# Designing a minibinder against a Brassica S-protein homolog

The target is an S-protein homolog from Brassica: MNNYIVFLFVIAMCSRLSEAWVPENCPNRIMITNQLGGGKVLGYKCSNWLRREWHGSLRTFNQNKSWEFTDVIKIGKRTRYECDLWFGARKEFHFDELEIYRAASNPRCNQIRQWAARPDGIWFRKDHDKPLGHVLPWKKR

The starting binder is: GGGEESEEEKEEIYRKVAEEAMEMVAVAVSSSASSAEKRAIFIEILQDVYDIDDENEIRRVEAFAQ

Here is the predicted structure of the unmutated complex.
């Protein structure tokens, strides 16, 4: 009887500790999404804090480009992603040097940040349980 | 040290954040909104979009918006 009670207590403790433990690998994700419609193509040129570059276009509605990473918060090496976004001939509608992500003073965990290009501007949400909100206009050439 | 940005690097970050947040305010509220309303929205943007919630940090970003 006493041994059985101790056994149940140990199982309960192990389960609680296992479930409460936050994994060291705690990635975040950012997305840029084409929501322009009308067959419009979203161009992008993005870079990160390590000087890696991504160039391309999102040609269909809801096509996206995404990145997944764990935050780095060391001086001069802080996780940061920046994009130029555009559509239209000769980049008629554009927004340059948009910081789509910058690590905070404390590392984030499992955060998702979505930026969507729509005809009226750039829309954003943090957390997928909320609707996108219009946050920035397009600049016009 | 070496684990944190220099004061010059922080100020450049705060300047860029302030510029972007001011553009977001212009989308979120009427141009006829009061200065107090615009400031309240600016602070909400710093907290929600940029995760800046320390009062001293907010004050420093705000200084670039003046």
């Amino acid at each position: 009887m006493n041994n059985y009670i101790v056994f149940l207590f140990v199982i309960a403790m192990c389960s609680r500790l296992s479930e409460a433990w936050v994994p060291e690998n705690c990635p975040n994700r950012i997305m840029i999404t084409n929501q322009l419609g009308g067959g419009k193509v979203l161009g992008y040129k993005c870079s990160n804090w390590l000087r890696r570059e991504w160039h391309g276009s999102l040609r269909t509605f809801n096509q996206n480009k995404s990145w997944e990473f764990t935050d780095v918060i060391k001086i001069g090496k802080r996780t940061r992603y920046e994009c130029d976004l555009w559509f239209g001939a000769r980049k008629e509608f554009h927004f340059d040097e948009l910081e789509i992500y910058r690590a905070a003073s404390n590392p984030r965990c499992n955060q998702i940040r979505q930026w969507a290009a729509r005809p009226d501007g750039i829309w954003f949400r943090k957390d997928h349980d909320k609707p996108l909100g219009h946050v920035l206009p397009w600049k016009k050439r | 040290g070496g684990g944190e940005e220099s004061e010059e690097e922080k100020e450049e970050i705060y300047r860029k954040v302030a510029e972007e947040a001011m553009e977001m305010v212009a989308v979120a509220v009427s141009s006829s909104a009061s200065s107090a309303e615009k400031r309240a929205i600016f602070i909400e943007i710093l907290q929600d979009v940029y995760d800046i919630d320390d009062e001293n940090e907010i004050r420093r970003v705000e200084a670039f918006a003046q």

Every structure and every effect on binding described here is a computational prediction rather than a measurement.

1. In the binder's first helix, Glu9 grazes target Ile75, Glu23 meets Phe95 and forms a salt bridge with Lys139, and Val27 rests on His134 through Pro137. Do Glu9Ile, Glu23Phe and Val27Phe together affect binding? Result: They seem to: predicted binding weakens, and the starting design remains the incumbent. The variant cannot be placed reliably. Bulky rings may crowd the site, but no single replacement can be blamed.

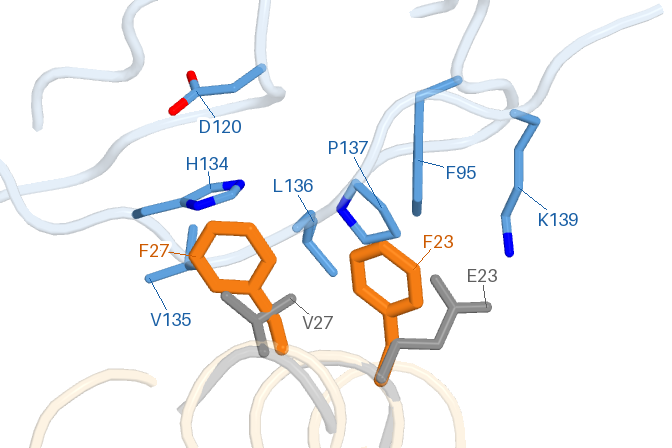
Val27Phe and Glu23Phe overlaid on the incumbent's pose near target Phe95, Leu136 and Lys139, with old side chains gray, new ones orange and target residues blue. Throughout, dashed lines are the polar contacts of just the one model drawn; the text goes by what most predictions agree on, which may be fewer bonds.

2. Binder Gly3, in the opening loop, brushes target Ile73, Lys74 and Ile75. Is Gly3Glu bad news for binding? Result: No, the prediction is neutral, and the incumbent stays. Glutamate only skims target Ile75, Gly76 and Lys77, probably too loosely for its charge to matter.

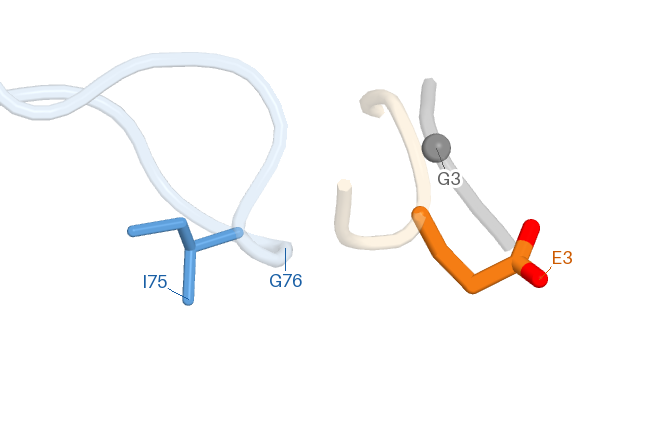
Gly3Glu beside target Ile75 and Gly76.

3. Binder Val27 lies against target His134, Val135, Leu136 and Pro137. Does Val27Ile strengthen or weaken the complex? Result: It weakens the modelled complex, so valine stays. No dependable pose emerges. Isoleucine adds just one carbon, which suggests that this largely nonpolar patch has little spare room, in keeping with the earlier phenylalanine variant.

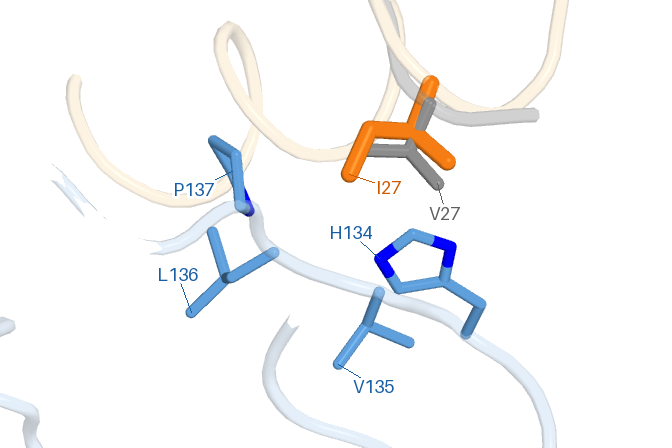
Val27Ile against target His134 through Pro137.

4. Binder loop residue Glu4 grazes target Ile75, while Val49, in the second helix, touches Phe124 and hydrogen-bonds through its backbone to Arg113. Do Glu4Ile and Val49Leu change binding? Result: Apparently so: computed binding declines, and both are dropped. The binder's position becomes uncertain. Leucine may fit poorly beside target Phe124, though its effect is not isolated.

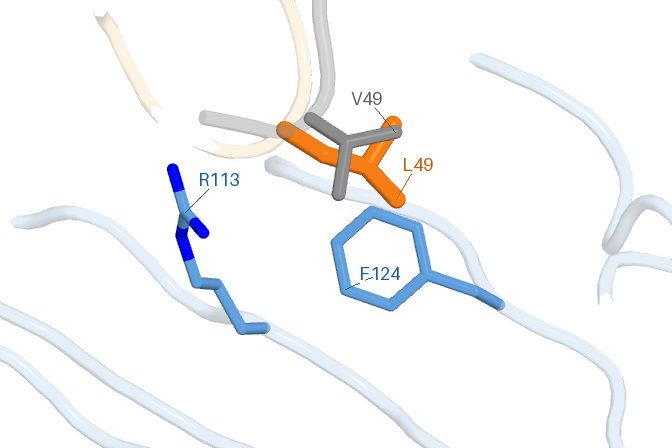
Val49Leu near target Arg113 and Phe124.

5. Binder Lys16, in the first helix, hydrogen-bonds to the backbone of target Glu97 and leans on Glu99. Does Lys16Glu spell trouble? Result: Yes, binding is predicted to suffer, and lysine stays. There is no trustworthy pose to inspect, but an acid facing these target glutamates would plausibly be repelled.

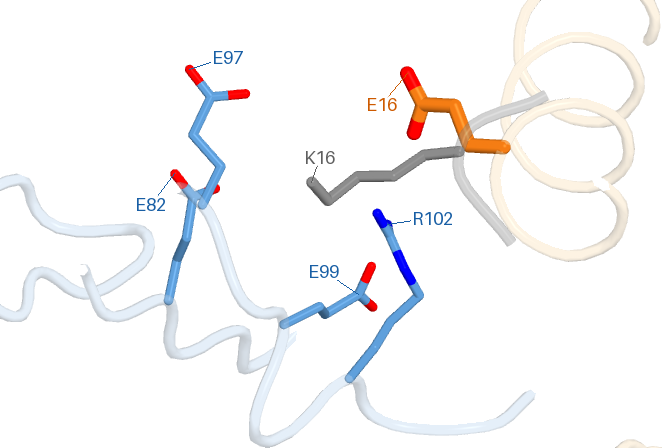
Lys16Glu among target Glu82, Glu97, Glu99 and Arg102.

6. Binder Glu20, also in the first helix, hydrogen-bonds to the backbone of target Glu99 despite their like charges. Binder Glu9 skims target Ile75, and Glu23 contacts Phe95 and Lys139. Do Glu9Val, Glu20Gln and Glu23Asn tighten or loosen the complex? Result: They are predicted to loosen it, and none is kept. No clear docking emerges. Giving up the salt bridge to target Lys139 might contribute, but a joint outcome cannot judge each replacement.

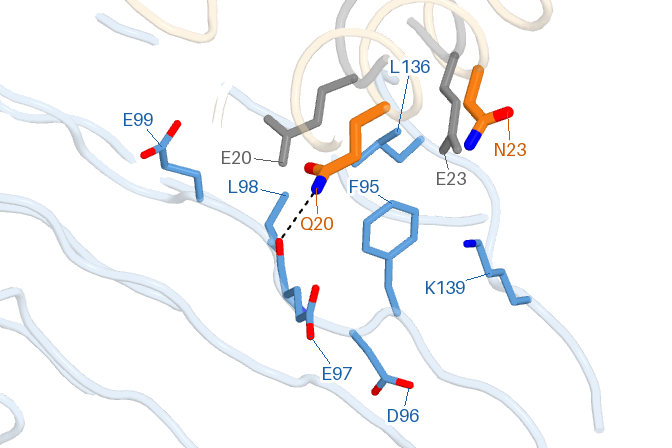
Glu20Gln and Glu23Asn near target Phe95, Glu99 and Lys139.

7. The same binder glutamates still face target Ile75, Glu99, Phe95 and Lys139. Do Glu9Asp, Glu20Pro and Glu23Tyr make a difference? Result: They seem to: expected binding falls, and the incumbent stands. The pose is again unresolved. Proline lacks the backbone hydrogen that a helix needs, so distortion of the first helix is one possible cause.

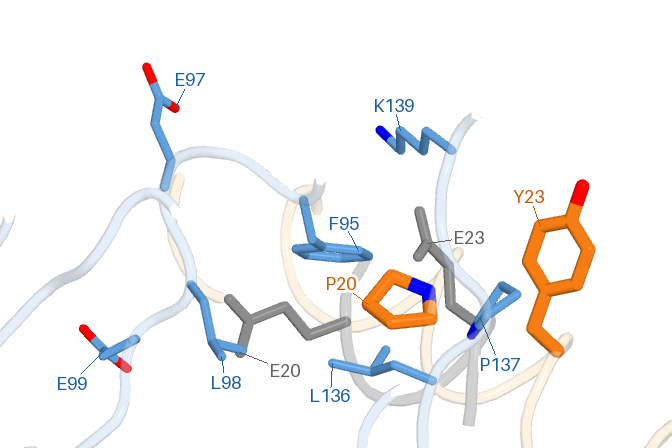
Glu23Tyr and Glu20Pro near target Phe95, Glu99 and Leu136.

8. Binder loop residue Asp51 forms salt bridges with target Arg108, Arg113 and Lys126, while Arg59 and Val61, in the binder's third helix, make no lasting contact. Are Asp51Asn, Arg59Asn and Val61Thr bad news? Result: No, very good news: predicted binding rises greatly, and this variant becomes the incumbent. Asn51 hydrogen-bonds to target Arg108, Arg113 and the Arg102 backbone, and rests on Ala104; the other new residues stay off the interface. The pose shifts: binder Ile13 reaches target Arg80, and binder Lys16 nears that arginine while pairing with Glu99. Binder Glu5 leaves target Arg78, and Asp48 loses its backbone bond to Lys126. An amide can donate a hydrogen bond where aspartate cannot, which may help, although the replacements share the credit here.

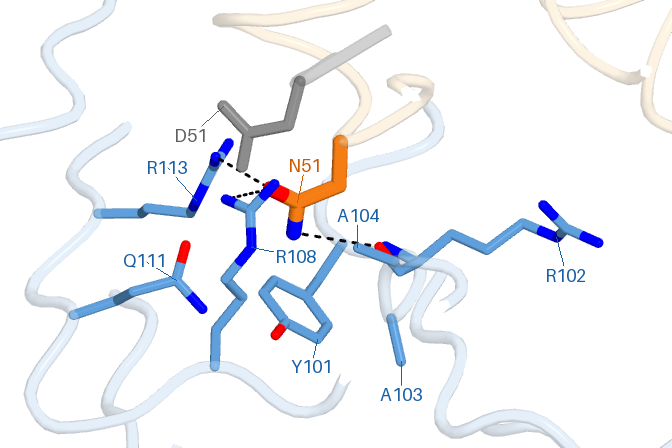
Asp51Asn among target Arg102, Ala104, Arg108 and Arg113.

9. Binder Ser35, in the second helix, has no stable contact with the target. Does Ser35Ala affect binding? Result: It seems to: computed binding improves, and alanine joins the incumbent. It too stays clear of the target, so contacts do not explain the gain. Alanine's preference for helices may steady the fold.

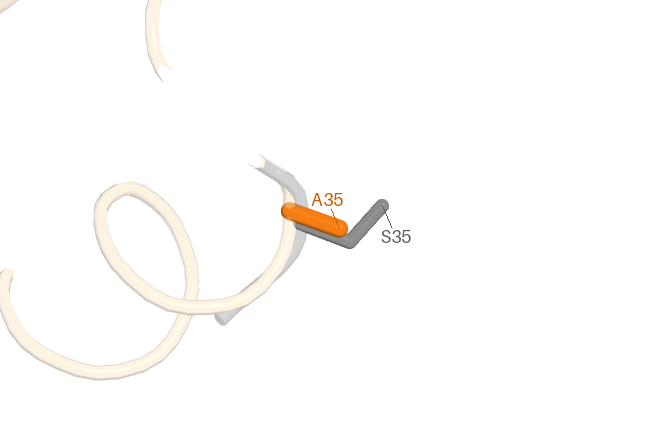
Ser35Ala, with no target residue close enough to draw.

10. Binder Glu20 now rests on target Phe95 and Leu98 and hydrogen-bonds to the Glu99 backbone. Does Glu20Gln alone strengthen or weaken the complex? Result: It strengthens the predicted complex and is carried forward. Glutamine keeps those contacts and bonds to the backbone of target Glu97, which binder Lys16 releases. A neutral amide probably suits this acidic stretch better. The same replacement appears in variant 6, where its companions or the earlier background may mask its value.

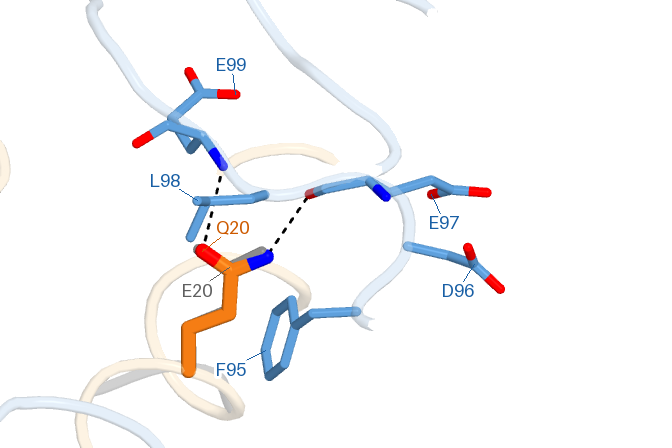
Glu20Gln alongside target Phe95 through Glu99.

11. Binder Lys16 now forms a salt bridge with target Glu82 but also sits near the positive Arg80. Is Lys16Glu harmful in this setting? Result: Yes, predicted binding suffers badly, and lysine stays. The new glutamate lies near target Glu97, and the bridge is gone. Binder Glu5 also loses target Lys77 and Arg102, and Ile13 loses Arg80. As in variant 5, the surrounding acids appear to disfavor a negative charge.

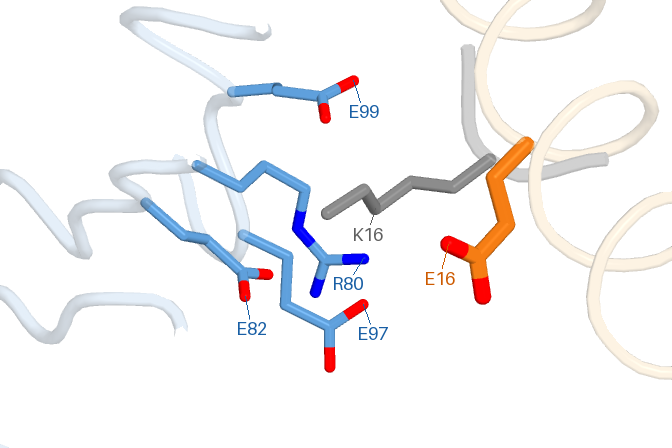
Lys16Glu among target Arg80, Glu82, Glu97 and Glu99.

12. Binder loop residue Glu5 touches target Lys77 and pairs with Arg102, while Gln20 touches Phe95 and Leu98 and bonds to the Glu97 and Glu99 backbones. Do Glu5Lys and Gln20Ile tighten or loosen the complex? Result: They loosen it greatly in the prediction, and neither is kept. Lys5 makes no lasting contact. Ile20 meets target Phe95 and Leu136 without the hydrogen bonds, and binder Ile52 reaches target Arg102. Either the reversed charge or the missing amide could be responsible.

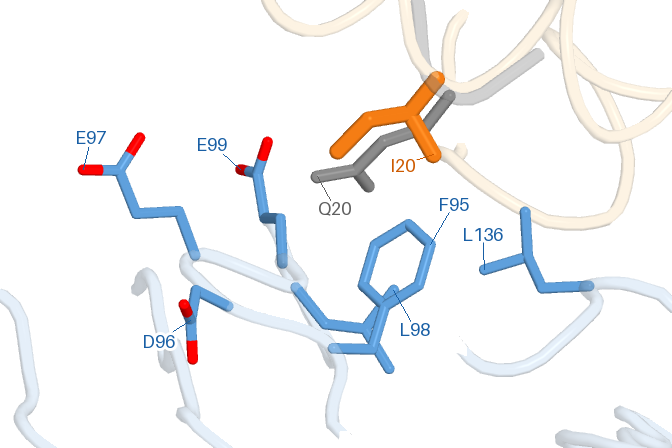
Gln20Ile near target Phe95, Glu97, Glu99 and Leu136.

13. Binder Glu4 only brushes target Gly76 and Lys77. Does Glu4Asp alter binding? Result: It doesn't appear to: the prediction is about level, and the incumbent stays. Aspartate skims the same residues with the same charge, so length probably matters little at this edge.

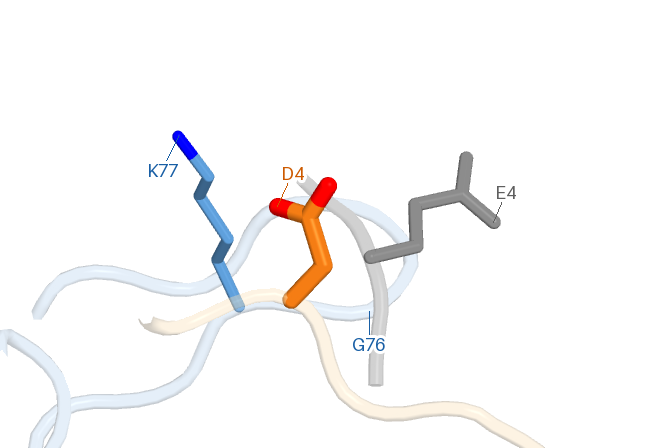
Glu4Asp near target Gly76 and Lys77, with the incumbent overlaid on the variant's pose.

14. Binder loop residues Ser30 and Ile52 have no persistent target contacts. Are Ser30Pro and Ile52Met bad news? Result: No, good news: modelled binding rises, and both enter the incumbent. Neither engages the target, but binder Asp53 now settles against target Ala104 and Ser105 and bonds to the Ser105 backbone. The benefit may be indirect, through a stiffer or repositioned loop, and cannot be assigned to either replacement.

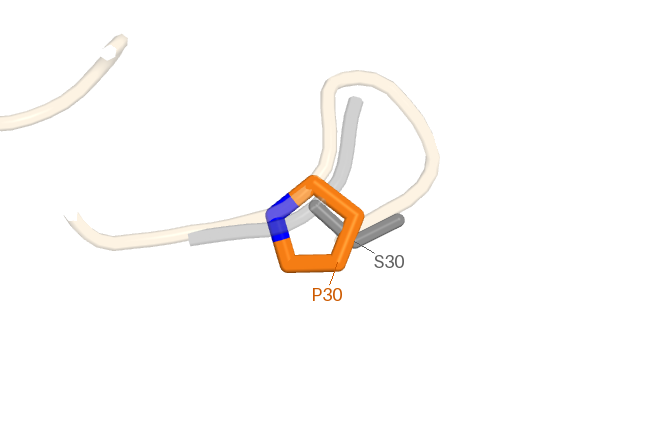
Ser30Pro, with no target residue within drawing range.

15. Binder Ile13, in the first helix, lies against target Arg80 and Arg102. Binder loop residue Asp53 touches target Ala104, hydrogen-bonds to Ser105 and Asn106, and pairs with Arg108. Do Ile13Leu and Asp53Glu strengthen or weaken the complex? Result: They weaken the computed complex and are discarded. Leu13 retains only target Arg102, and Glu53 only the Arg108 salt bridge. The longer acid may overshoot its hydrogen-bond partners, while altered branching may spoil the packing at position 13.

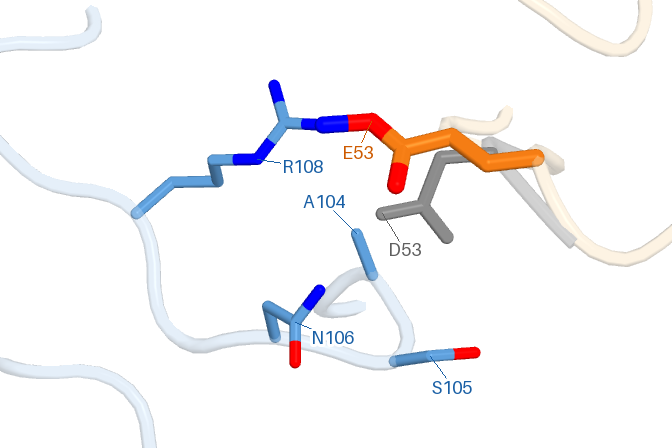
Asp53Glu beside target Ala104, Ser105, Asn106 and Arg108.

16. Binder Glu5 now contacts target Lys77, Arg78 and Arg102, and Gln20 still holds Phe95 and Glu97 through Glu99. Do Glu5Tyr and Gln20Arg affect binding? Result: They seem to: predicted binding drops sharply, and the incumbent stands. The variant has no reliable placement. As in variant 12, an acid and an amide are removed together, and either loss could matter.

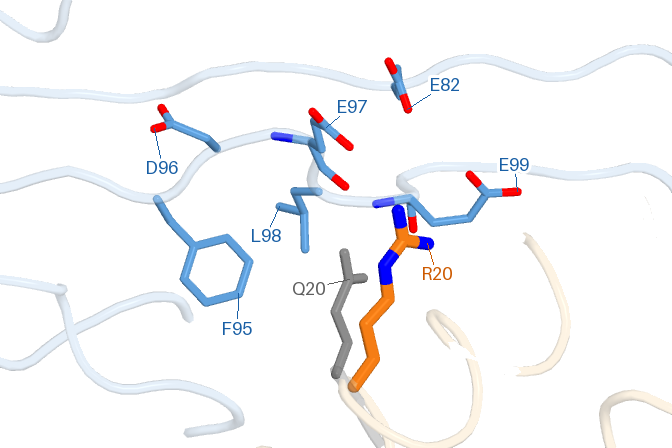
Gln20Arg overlaid on the incumbent's pose near target Glu82 and Phe95 through Glu99.

17. Binder Ile13 nestles against target Arg80 and Arg102. Does Ile13Met hurt? Result: Yes, expected binding suffers, so isoleucine stays. Methionine touches the same arginines, so its own contacts offer no explanation. Among changes elsewhere, binder Glu5 loses target Arg78 and its Arg102 salt bridge, and Val17 loses Glu99. Isoleucine's particular shape may support those neighbors better.

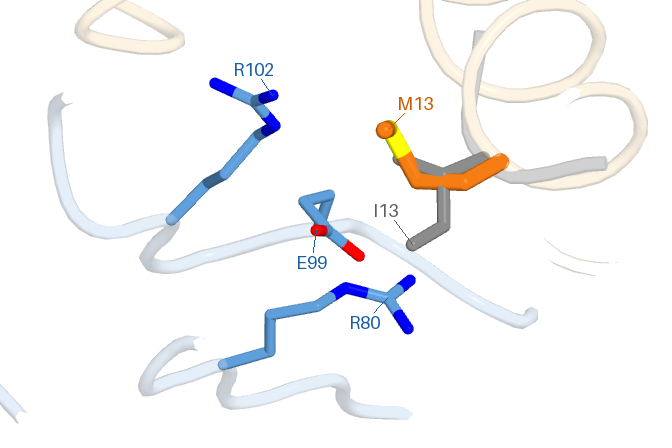
Ile13Met near target Arg80, Glu99 and Arg102.

18. Binder Glu23 forms a salt bridge with target Lys139. Does Glu23Asp strengthen or weaken the complex? Result: It is predicted to do neither, and glutamate stays. The shorter acid only grazes target Phe95, Val135, Leu136 and Lys139. The bridge therefore seems dispensable here, which casts doubt on it as the explanation for variant 6.

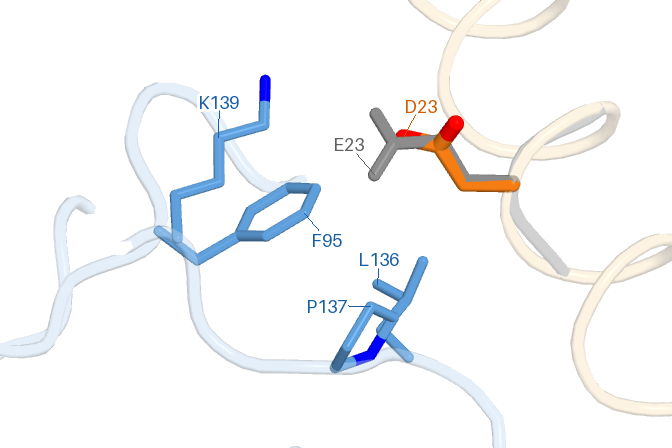
Glu23Asp near target Phe95, Leu136 and Lys139.

19. Binder Asn51 hydrogen-bonds to the backbone of target Arg102 and rests on Ala104. Does the reversal Asn51Asp change binding? Result: It seems to: modelled binding weakens, and asparagine stays. Aspartate trades those contacts for salt bridges with target Arg108 and Lys126, and binder Asp48 loses its backbone bond to target Arg113. This isolates position 51 and suggests that the amide supplies at least part of the gain in variant 8.

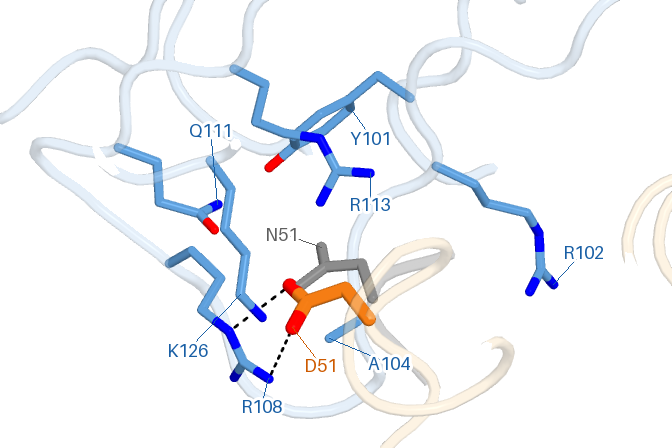
Asn51Asp among target Arg102, Ala104, Arg108 and Lys126.

The best design is variant 14, predicted to bind far better than the start, with a confidently modelled interface. It carries Glu20Gln, Ser30Pro, Ser35Ala, Asp51Asn, Ile52Met, Arg59Asn and Val61Thr.

Its sequence is: GGGEESEEEKEEIYRKVAEQAMEMVAVAVPSSASAAEKRAIFIEILQDVYNMDDENEINRTEAFAQ

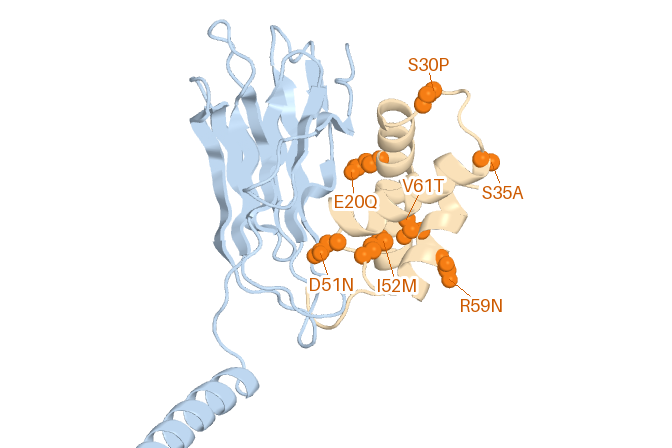
The final complex, with the target pale blue, the binder pale orange and side chains that differ from the start as orange spheres.

What, then, does this target want? The predictions favor neutral amides where the binder meets target backbone: Gln20 at target Glu97 and Glu99, and Asn51 at target Arg102. Each outperforms its matching acid, even where that acid makes salt bridges. They also favor a positive Lys16 facing the target's glutamates. Binder Glu5 near target Arg102 and a short Asp53 at target Ser105, Asn106 and Arg108 look useful too, though that evidence comes from combined replacements.

For packing, the predictions favor compact branched side chains: Ile13 against target Arg80 and Arg102, Val27 against His134 through Leu136, and, less certainly, Val49 against Trp115 and Phe124. Binder Met24 also covers target Trp115, Val135 and Leu136, but is untested. Away from the interface, Ala35 and the pair Pro30 and Met52 improve predicted binding, while positions 3, 4 and 23 tolerate the acids tried singly. The changes to avoid are acids at binder positions 16, 20 and 51, extra bulk at 27, a reshaped side chain at 13, and giving up Glu5 and Gln20 together.